The target is 3-dehydroquinate dehydratase 2: MKPLILVLNGPNLNMLGTREPAQYGHETLADLAQGCADTAHAHGLEIEFRQTNHEGELIDWIHAARGRCAGIVINPGAWTHTSVAIRDALVASELPVIEVHLSNVHKREPFRHLSFVSSIAVGVICGLGSHGYRMALSHFAELLQERAA

The starting minibinder is: MKVFLEIYKKKGEDVFVLLFMPDGSIVPRYATAETLEEYVKDALGYVVQDPETGKYYLYDKNDNLLEIFDTKSEAFEEYLKDPDKYFKKQ

Predicted complex (target, then binder):
């Protein structure tokens, strides 16, 4: 069975590609999911791709990944900067986490410069658009090959 | 959808599908004719791209055609906006 990576997307990402293309580019959430699936397929991984505007639902999905998934790629959206609850859920999952952001949050408002997730993540990729998700998946493929060896 | 599978099978290619799951997840997978049947058993439905027109065909788990979309983004958006429009969660 191929290892399963959970790709999670926080609030407002359902609007990707339909708002502010100058800031976020032209890719839609569906385009992002396709690219993630293509990368995972090339590397012998499977993914689940989920988005929600409900913080509790995201937490429940993180809990459900424990013992089932091999890792988490997460773009927590605005909850990056506000949610200890999501941070604690990620810790409780006992899974490796890679944090991603489409934009370079460090070039935006000062309140976006703090992440509650970054200190518990394997790494953080920001400002590289959808490539950040694909890089995160490629990195999980490498990590899981090392464990299997 | 079975016609699309025959086209992919003749080409020896896996088909890209989006599975809409009861728990609200959207699971993108590459499938063969054999594995697609397996994946769909647990899904509410799925979207597959017609290899000739490029349009996106939404099917329920029994392969009934529910909708045709011009783009994958339309399929994603319509599902996320109102999942019950096409599927009744059980």

The structures and binding effects described here, however plausible, are computed rather than measured.

What happens when the binder has asparagine in place of Asp14 and methionine in place of Tyr30?

Predicted binding is weaker. The substitutions remove a charge from a loop and an aromatic ring from the second strand, but neither design has a reliable placement on the target, so contacts cannot explain the difference. The starting design remains the parent, the design on which the next variant is built.

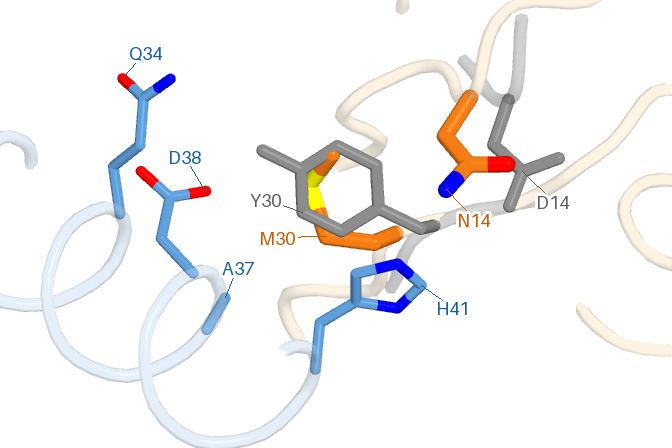
Binder substitutions Met30 and Asn14 with target Gln34, Ala37, Asp38 and His41, showing old side chains in gray, new ones in orange and target residues in blue. Dashes in these pictures mark polar contacts in a single prediction; some don't hold up in repeat predictions, and the text doesn't count them.

What about aspartate in place of Ser73 and leucine in place of Phe76?

This variant comes out behind in the prediction and is dropped. Both positions lie in the binder's third helix, and there is still no dependable interface to interpret.

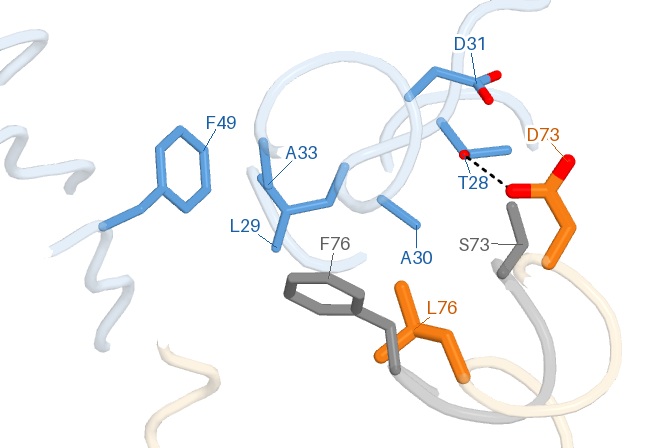
Binder substitutions Leu76 and Asp73 with target Thr28, Leu29, Ala30, Asp31, Ala33 and Phe49.

How does the binder fare with lysine in place of Glu34 and aspartate in place of Ser73?

The predicted effect is positive, and this variant becomes the parent. It takes up a well-defined position in which binder Asp73 rests against and hydrogen-bonds to target Thr28, despite the like charge of target Asp31 nearby. Binder Lys34, in the second helix, makes no lasting contact. Neither substitution is tested alone, so the gain belongs to the pair.

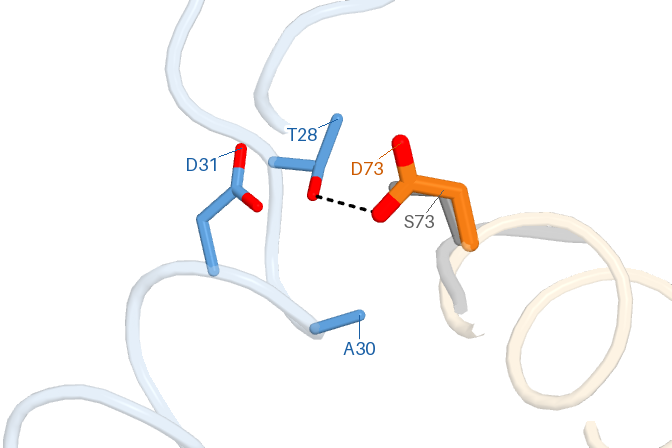
Aspartate in place of binder Ser73, with target Thr28, Ala30 and Asp31.

What follows from tyrosine in place of Phe16 and lysine in place of Tyr30?

Predicted binding is much weaker, and the binder's placement becomes uncertain. In the parent, Phe16 on the first strand lies against target Gln34 and Ala37, while binder Tyr30 covers target Ala37, Asp38 and His41 and hydrogen-bonds to Asp38. A flexible lysine may be a poor replacement for a ring lying along this target helix.

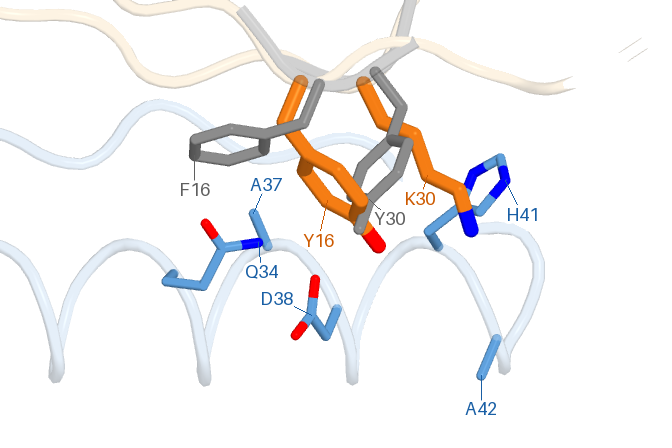
Binder substitutions Lys30 and Tyr16, overlaid on the parent's pose, with target Gln34, Ala37, Asp38 and His41.

Suppose the binder takes alanine in place of Pro28, serine in place of Ala43, leucine in place of Lys72 and glutamine in place of Leu80?

The predicted effect is negative. Binder Pro28 sits against a nonpolar patch of target Ala33, Ala37 and Phe49, whereas the smaller alanine only grazes that area. Binder Leu72 still touches target Ala30 but gives up lysine's salt bridge to Asp31 and contact with Gln34. Either loss could matter. Binder position 43 has no persistent contact, and position 80 only brushes the target before and after.

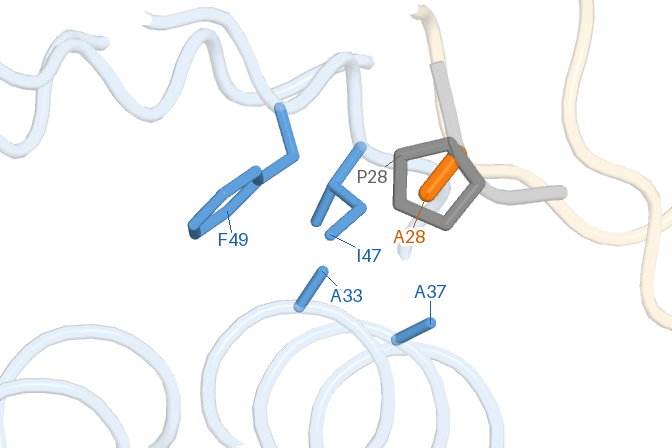
Alanine in place of binder Pro28, with target Ala33, Ala37, Ile47 and Phe49.

What does leucine in place of Ile7 do?

It comes out behind in the prediction. Neither side chain at this position in the binder's first helix keeps in touch with the target, so the contacts do not explain the result.

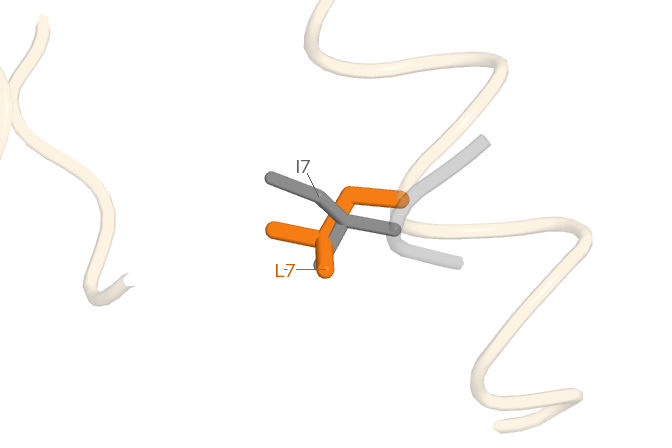
Leucine in place of binder Ile7, with no target residue near enough to draw.

And leucine in place of Phe76, on its own?

The predicted effect is strongly negative, and no reliable complex is modelled. The parent's Phe76 presses against target Leu29, Ala30 and Ala33. Since leucine is also hydrophobic, this patch seems to need the size or flat shape of the ring as well.

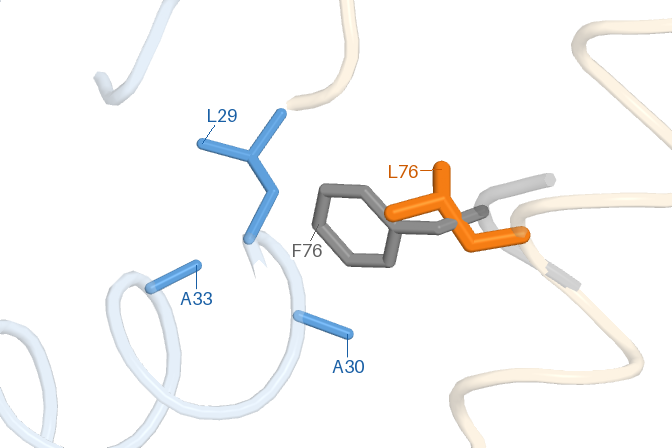
Leucine in place of binder Phe76, with target Leu29, Ala30 and Ala33.

What comes of combining valine in place of Phe16, lysine in place of Tyr30, methionine in place of Lys72 and leucine in place of Phe76?

The variant falls far behind in the prediction and has no settled position. It removes three aromatic rings that meet the target helix, along with the salt bridge to target Asp31. Binder Leu76 is damaging enough alone that the cost of the others cannot be judged.

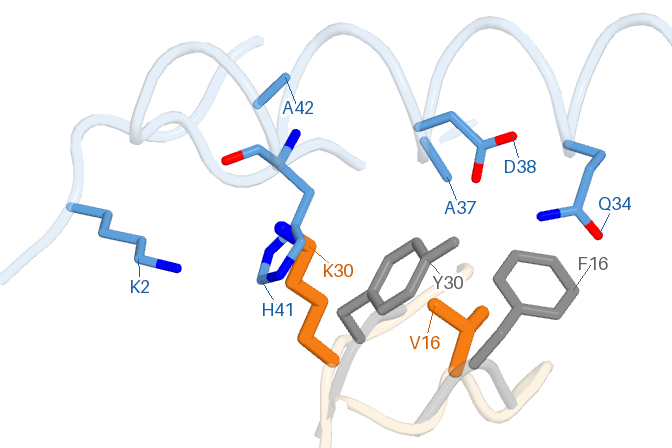
Binder substitutions Lys30 and Val16, overlaid on the parent's pose, with target Gln34, Ala37, Asp38 and His41.

How do arginine in place of Asp23 and histidine in place of Val27 perform?

Predicted binding is far weaker, with no clear docking arrangement. In the parent, the loop residue Asp23 forms a salt bridge with target Arg50 and a hydrogen bond to Trp61, though it lies near target Glu57. Binder Val27 leans on target Glu48 and Arg50. Reversing the charge at position 23 plausibly turns attraction to Arg50 into repulsion, but the histidine may also contribute.

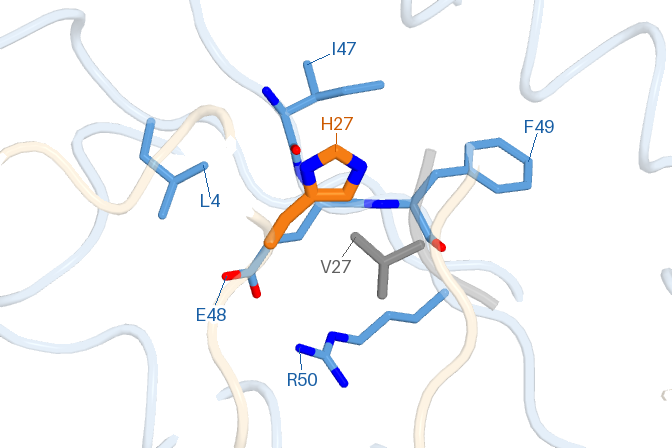
Histidine in place of binder Val27, overlaid on the parent's pose, with target Leu4, Glu48 and Arg50.

What is the result of lysine in place of Met21 and arginine in place of Lys72?

The predicted effect is negative, and the binder can no longer be placed reliably. Binder Met21, on the first strand, has no regular contact, so a charge there might disturb the binder's own fold. Arginine keeps the positive charge facing target Asp31 but may fit differently beside Ala30 and Gln34. The two effects cannot be separated.

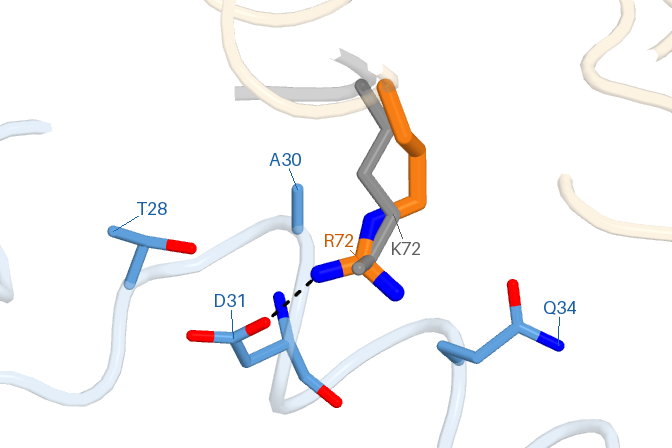
Arginine in place of binder Lys72, with target Thr28, Ala30, Asp31 and Gln34.

What happens with glutamate in place of Asp14, tyrosine in place of Phe16, arginine in place of Val27 and glutamate in place of Thr35?

This variant comes out far ahead in the prediction, and all four substitutions pass into the parent. Where valine offered only packing, binder Arg27 forms a salt bridge with target Glu48 and lies against Leu4, although the positive target Arg68 is close. Binder Glu14 hydrogen-bonds to target His41, which aspartate simply touched. Binder Tyr16 keeps phenylalanine's contacts, and Glu35 has no regular partner on the target.

Among other shifts, binder Asp23 gains a backbone hydrogen bond with target Arg50, binder Arg29 loses a salt bridge to target Glu48, and binder Tyr30 leaves target Ala37. The new arginine is an appealing explanation, but no variant isolates it. Tyr16 is evidently acceptable here, which casts suspicion on Lys30 in their earlier pairing.

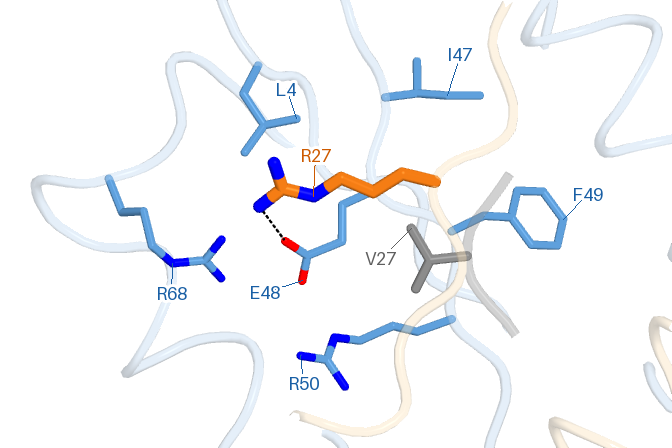
Arginine in place of binder Val27, with target Leu4, Glu48, Arg50 and Arg68.

How does proline in place of Glu14 compare?

Predicted binding is stronger, and the proline is kept. The hydrogen bond to target His41 disappears and proline makes no lasting contact, but binder Tyr30 returns to target Ala37. Proline restricts the backbone, so it may help by steadying the binder's loop.

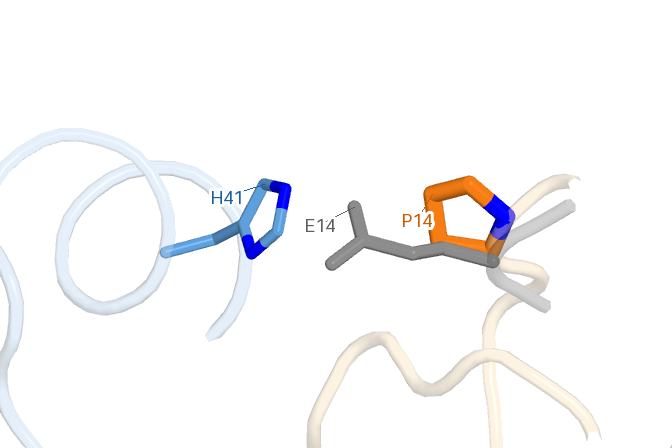
Proline in place of binder Glu14, with target His41.

What about tyrosine in place of Lys72?

It comes out behind in the prediction. The parent's lysine pairs with target Asp31 and hydrogen-bonds to Gln34, whereas tyrosine merely skims target Ala30. Binder Tyr30 also loses target Ala37 again. A neutral ring apparently cannot make up for lysine's polar contacts.

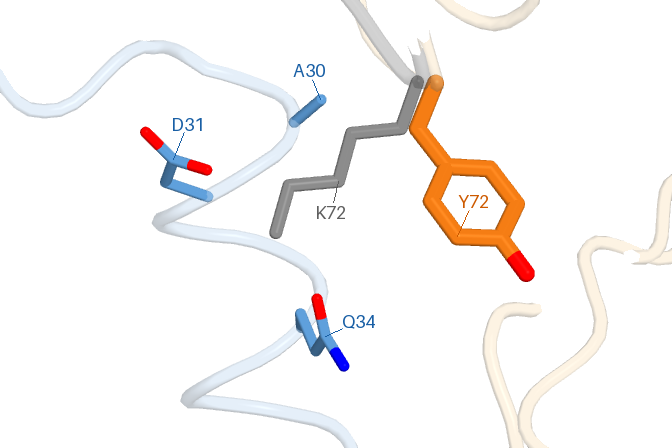
Tyrosine in place of binder Lys72, with target Ala30, Asp31 and Gln34.

What does alanine in place of Arg29 do?

Predicted binding is much weaker. Binder Arg29 reaches from the second strand to lie against target Glu46 and form a salt bridge with it, while alanine holds no contact. Binder Arg27 and Tyr39 take up target Glu46, but binder Asp23 loses its backbone hydrogen bond with target Arg50, and binder Ser25 leaves target Glu48. The arginine probably helps anchor this whole stretch.

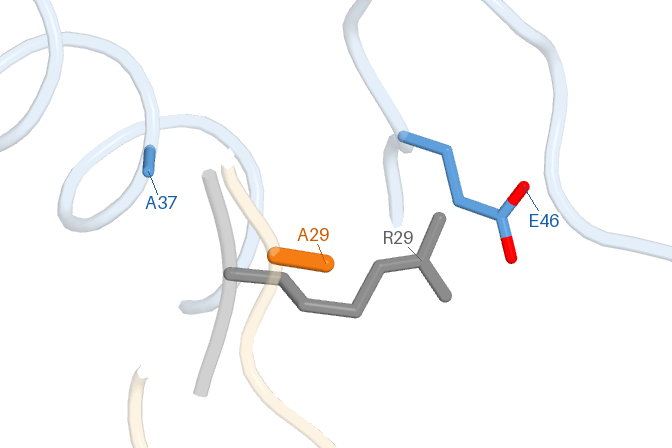
Alanine in place of binder Arg29, with target Ala37 and Glu46.

How do glutamate in place of Arg27 and phenylalanine in place of Tyr30 fare?

The predicted effect is strongly negative, leaving no well-defined complex. Binder Glu27 would face the like charge of target Glu48, and binder Phe30 lacks the hydroxyl for hydrogen bonding to target Asp38. Either or both could be responsible.

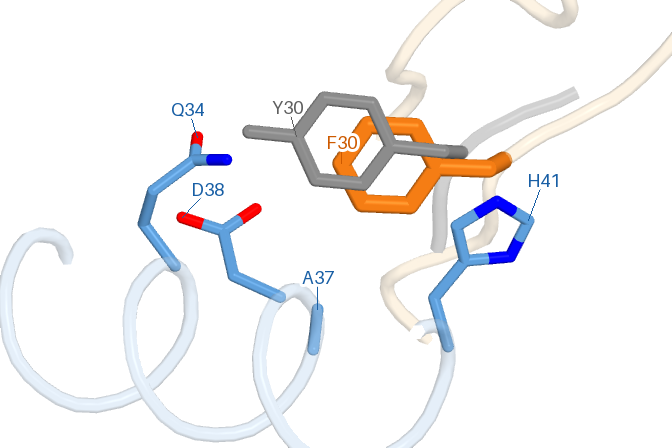
Phenylalanine in place of binder Tyr30, with target Gln34, Ala37, Asp38 and His41.

Suppose there is glutamate in place of Asp23, glutamine in place of Arg27, phenylalanine in place of Tyr30 and histidine in place of Phe76?

The variant lands far behind in the prediction, with its position unresolved. Binder Glu23 keeps its charge but is longer, Gln27 cannot form a salt bridge, and Phe30 again lacks the hydroxyl. Binder His76 brings a smaller, polar ring to the nonpolar target Leu29, Ala30, Ala33 and Phe49. Each is a plausible cost.

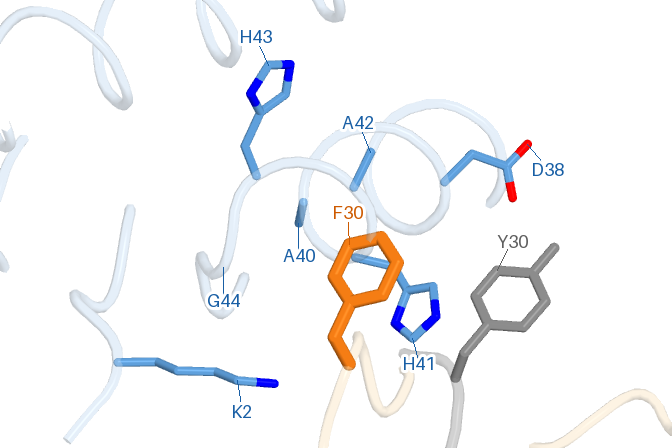
Phenylalanine in place of binder Tyr30, overlaid on the parent's pose, with target Lys2, Asp38 and His41.

What follows from glutamine in place of Glu77?

Predicted binding is essentially unchanged, and the parent stays. Glutamate had no regular contact, while binder Gln77 hydrogen-bonds from the third helix to the backbone of target Asn14. Binder Asp73 meanwhile loses its hydrogen bond to target Thr28, so gains and losses may cancel.

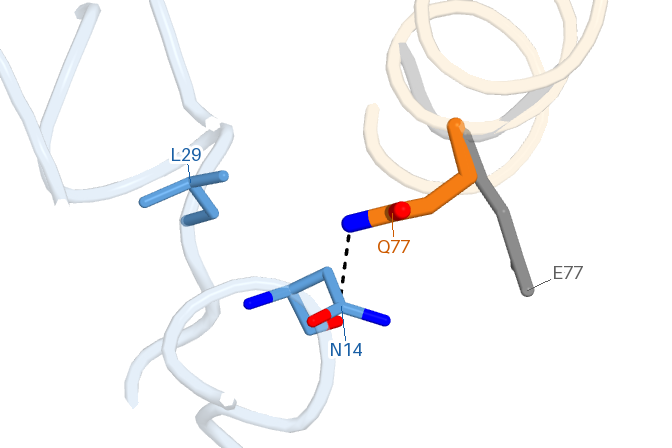
Glutamine in place of binder Glu77, with target Asn14 and Leu29.

And glutamine in place of Glu77 together with phenylalanine in place of Tyr79?

The pair comes out ahead in the prediction, and both are kept. Binder Gln77 again reaches target Asn14. Binder Asp73 now trades its hydrogen bond to target Thr28 for one to the backbone of Ala30, and clears the like charge of Asp31. Since Gln77 alone is neutral, Phe79 seems to make the difference in this setting. It has no persistent target contact and may act by adjusting how the third helix sits.

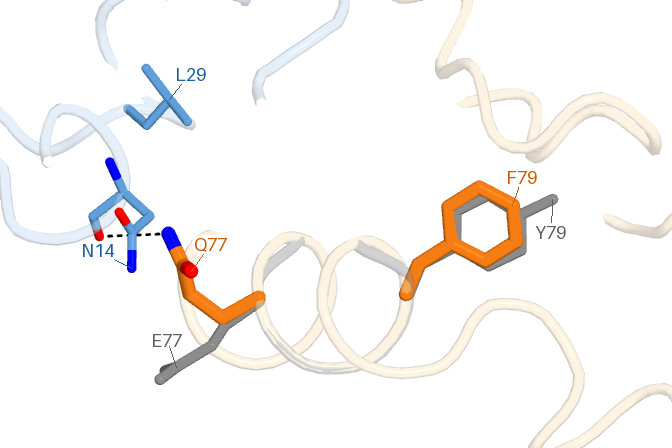
Binder substitutions Gln77 and Phe79 with target Asn14 and Leu29.

Which design leads overall?

This last variant does, far ahead of the start in the prediction. It carries Pro14, Tyr16, Arg27, Lys34, Glu35, Asp73, Gln77 and Phe79.

Its sequence is: MKVFLEIYKKKGEPVYVLLFMPDGSIRPRYATAKELEEYVKDALGYVVQDPETGKYYLYDKNDNLLEIFDTKDEAFQEFLKDPDKYFKKQ

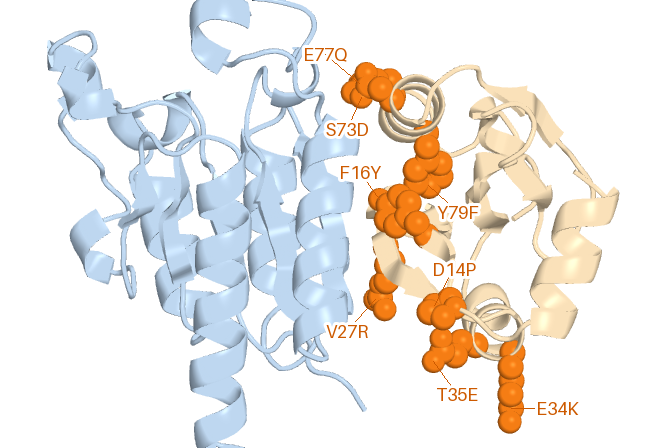
The final complex, with the target in pale blue, the binder in pale orange and side chains that differ from the start as orange spheres.

What does this target want from a binder?

The predictions favor a strand whose backbone pairs with target Phe49, as binder Ile26 does, surrounded by complementary charges: binder Asp23 for target Arg50, binder Arg27 for target Glu48, and binder Arg29 for target Glu46. Along the target helix, they favor a large nonpolar ring at binder position 76, proline at 28, tyrosine at 30 and an aromatic residue at 16. Binder Lys72 meets target Asp31, while binder Asp73 and Gln77 hydrogen-bond to the target backbone.

Single substitutions give the clearest support to binder Phe76, Arg29 and Lys72, and to the loop's Pro14. The other preferences rest on combined changes or modelled contacts. The predictions argue against shrinking the side chain at 76, removing the positive charges at 29 or 72 and, less certainly, reversing the charges at 23 or 27 or replacing Tyr30.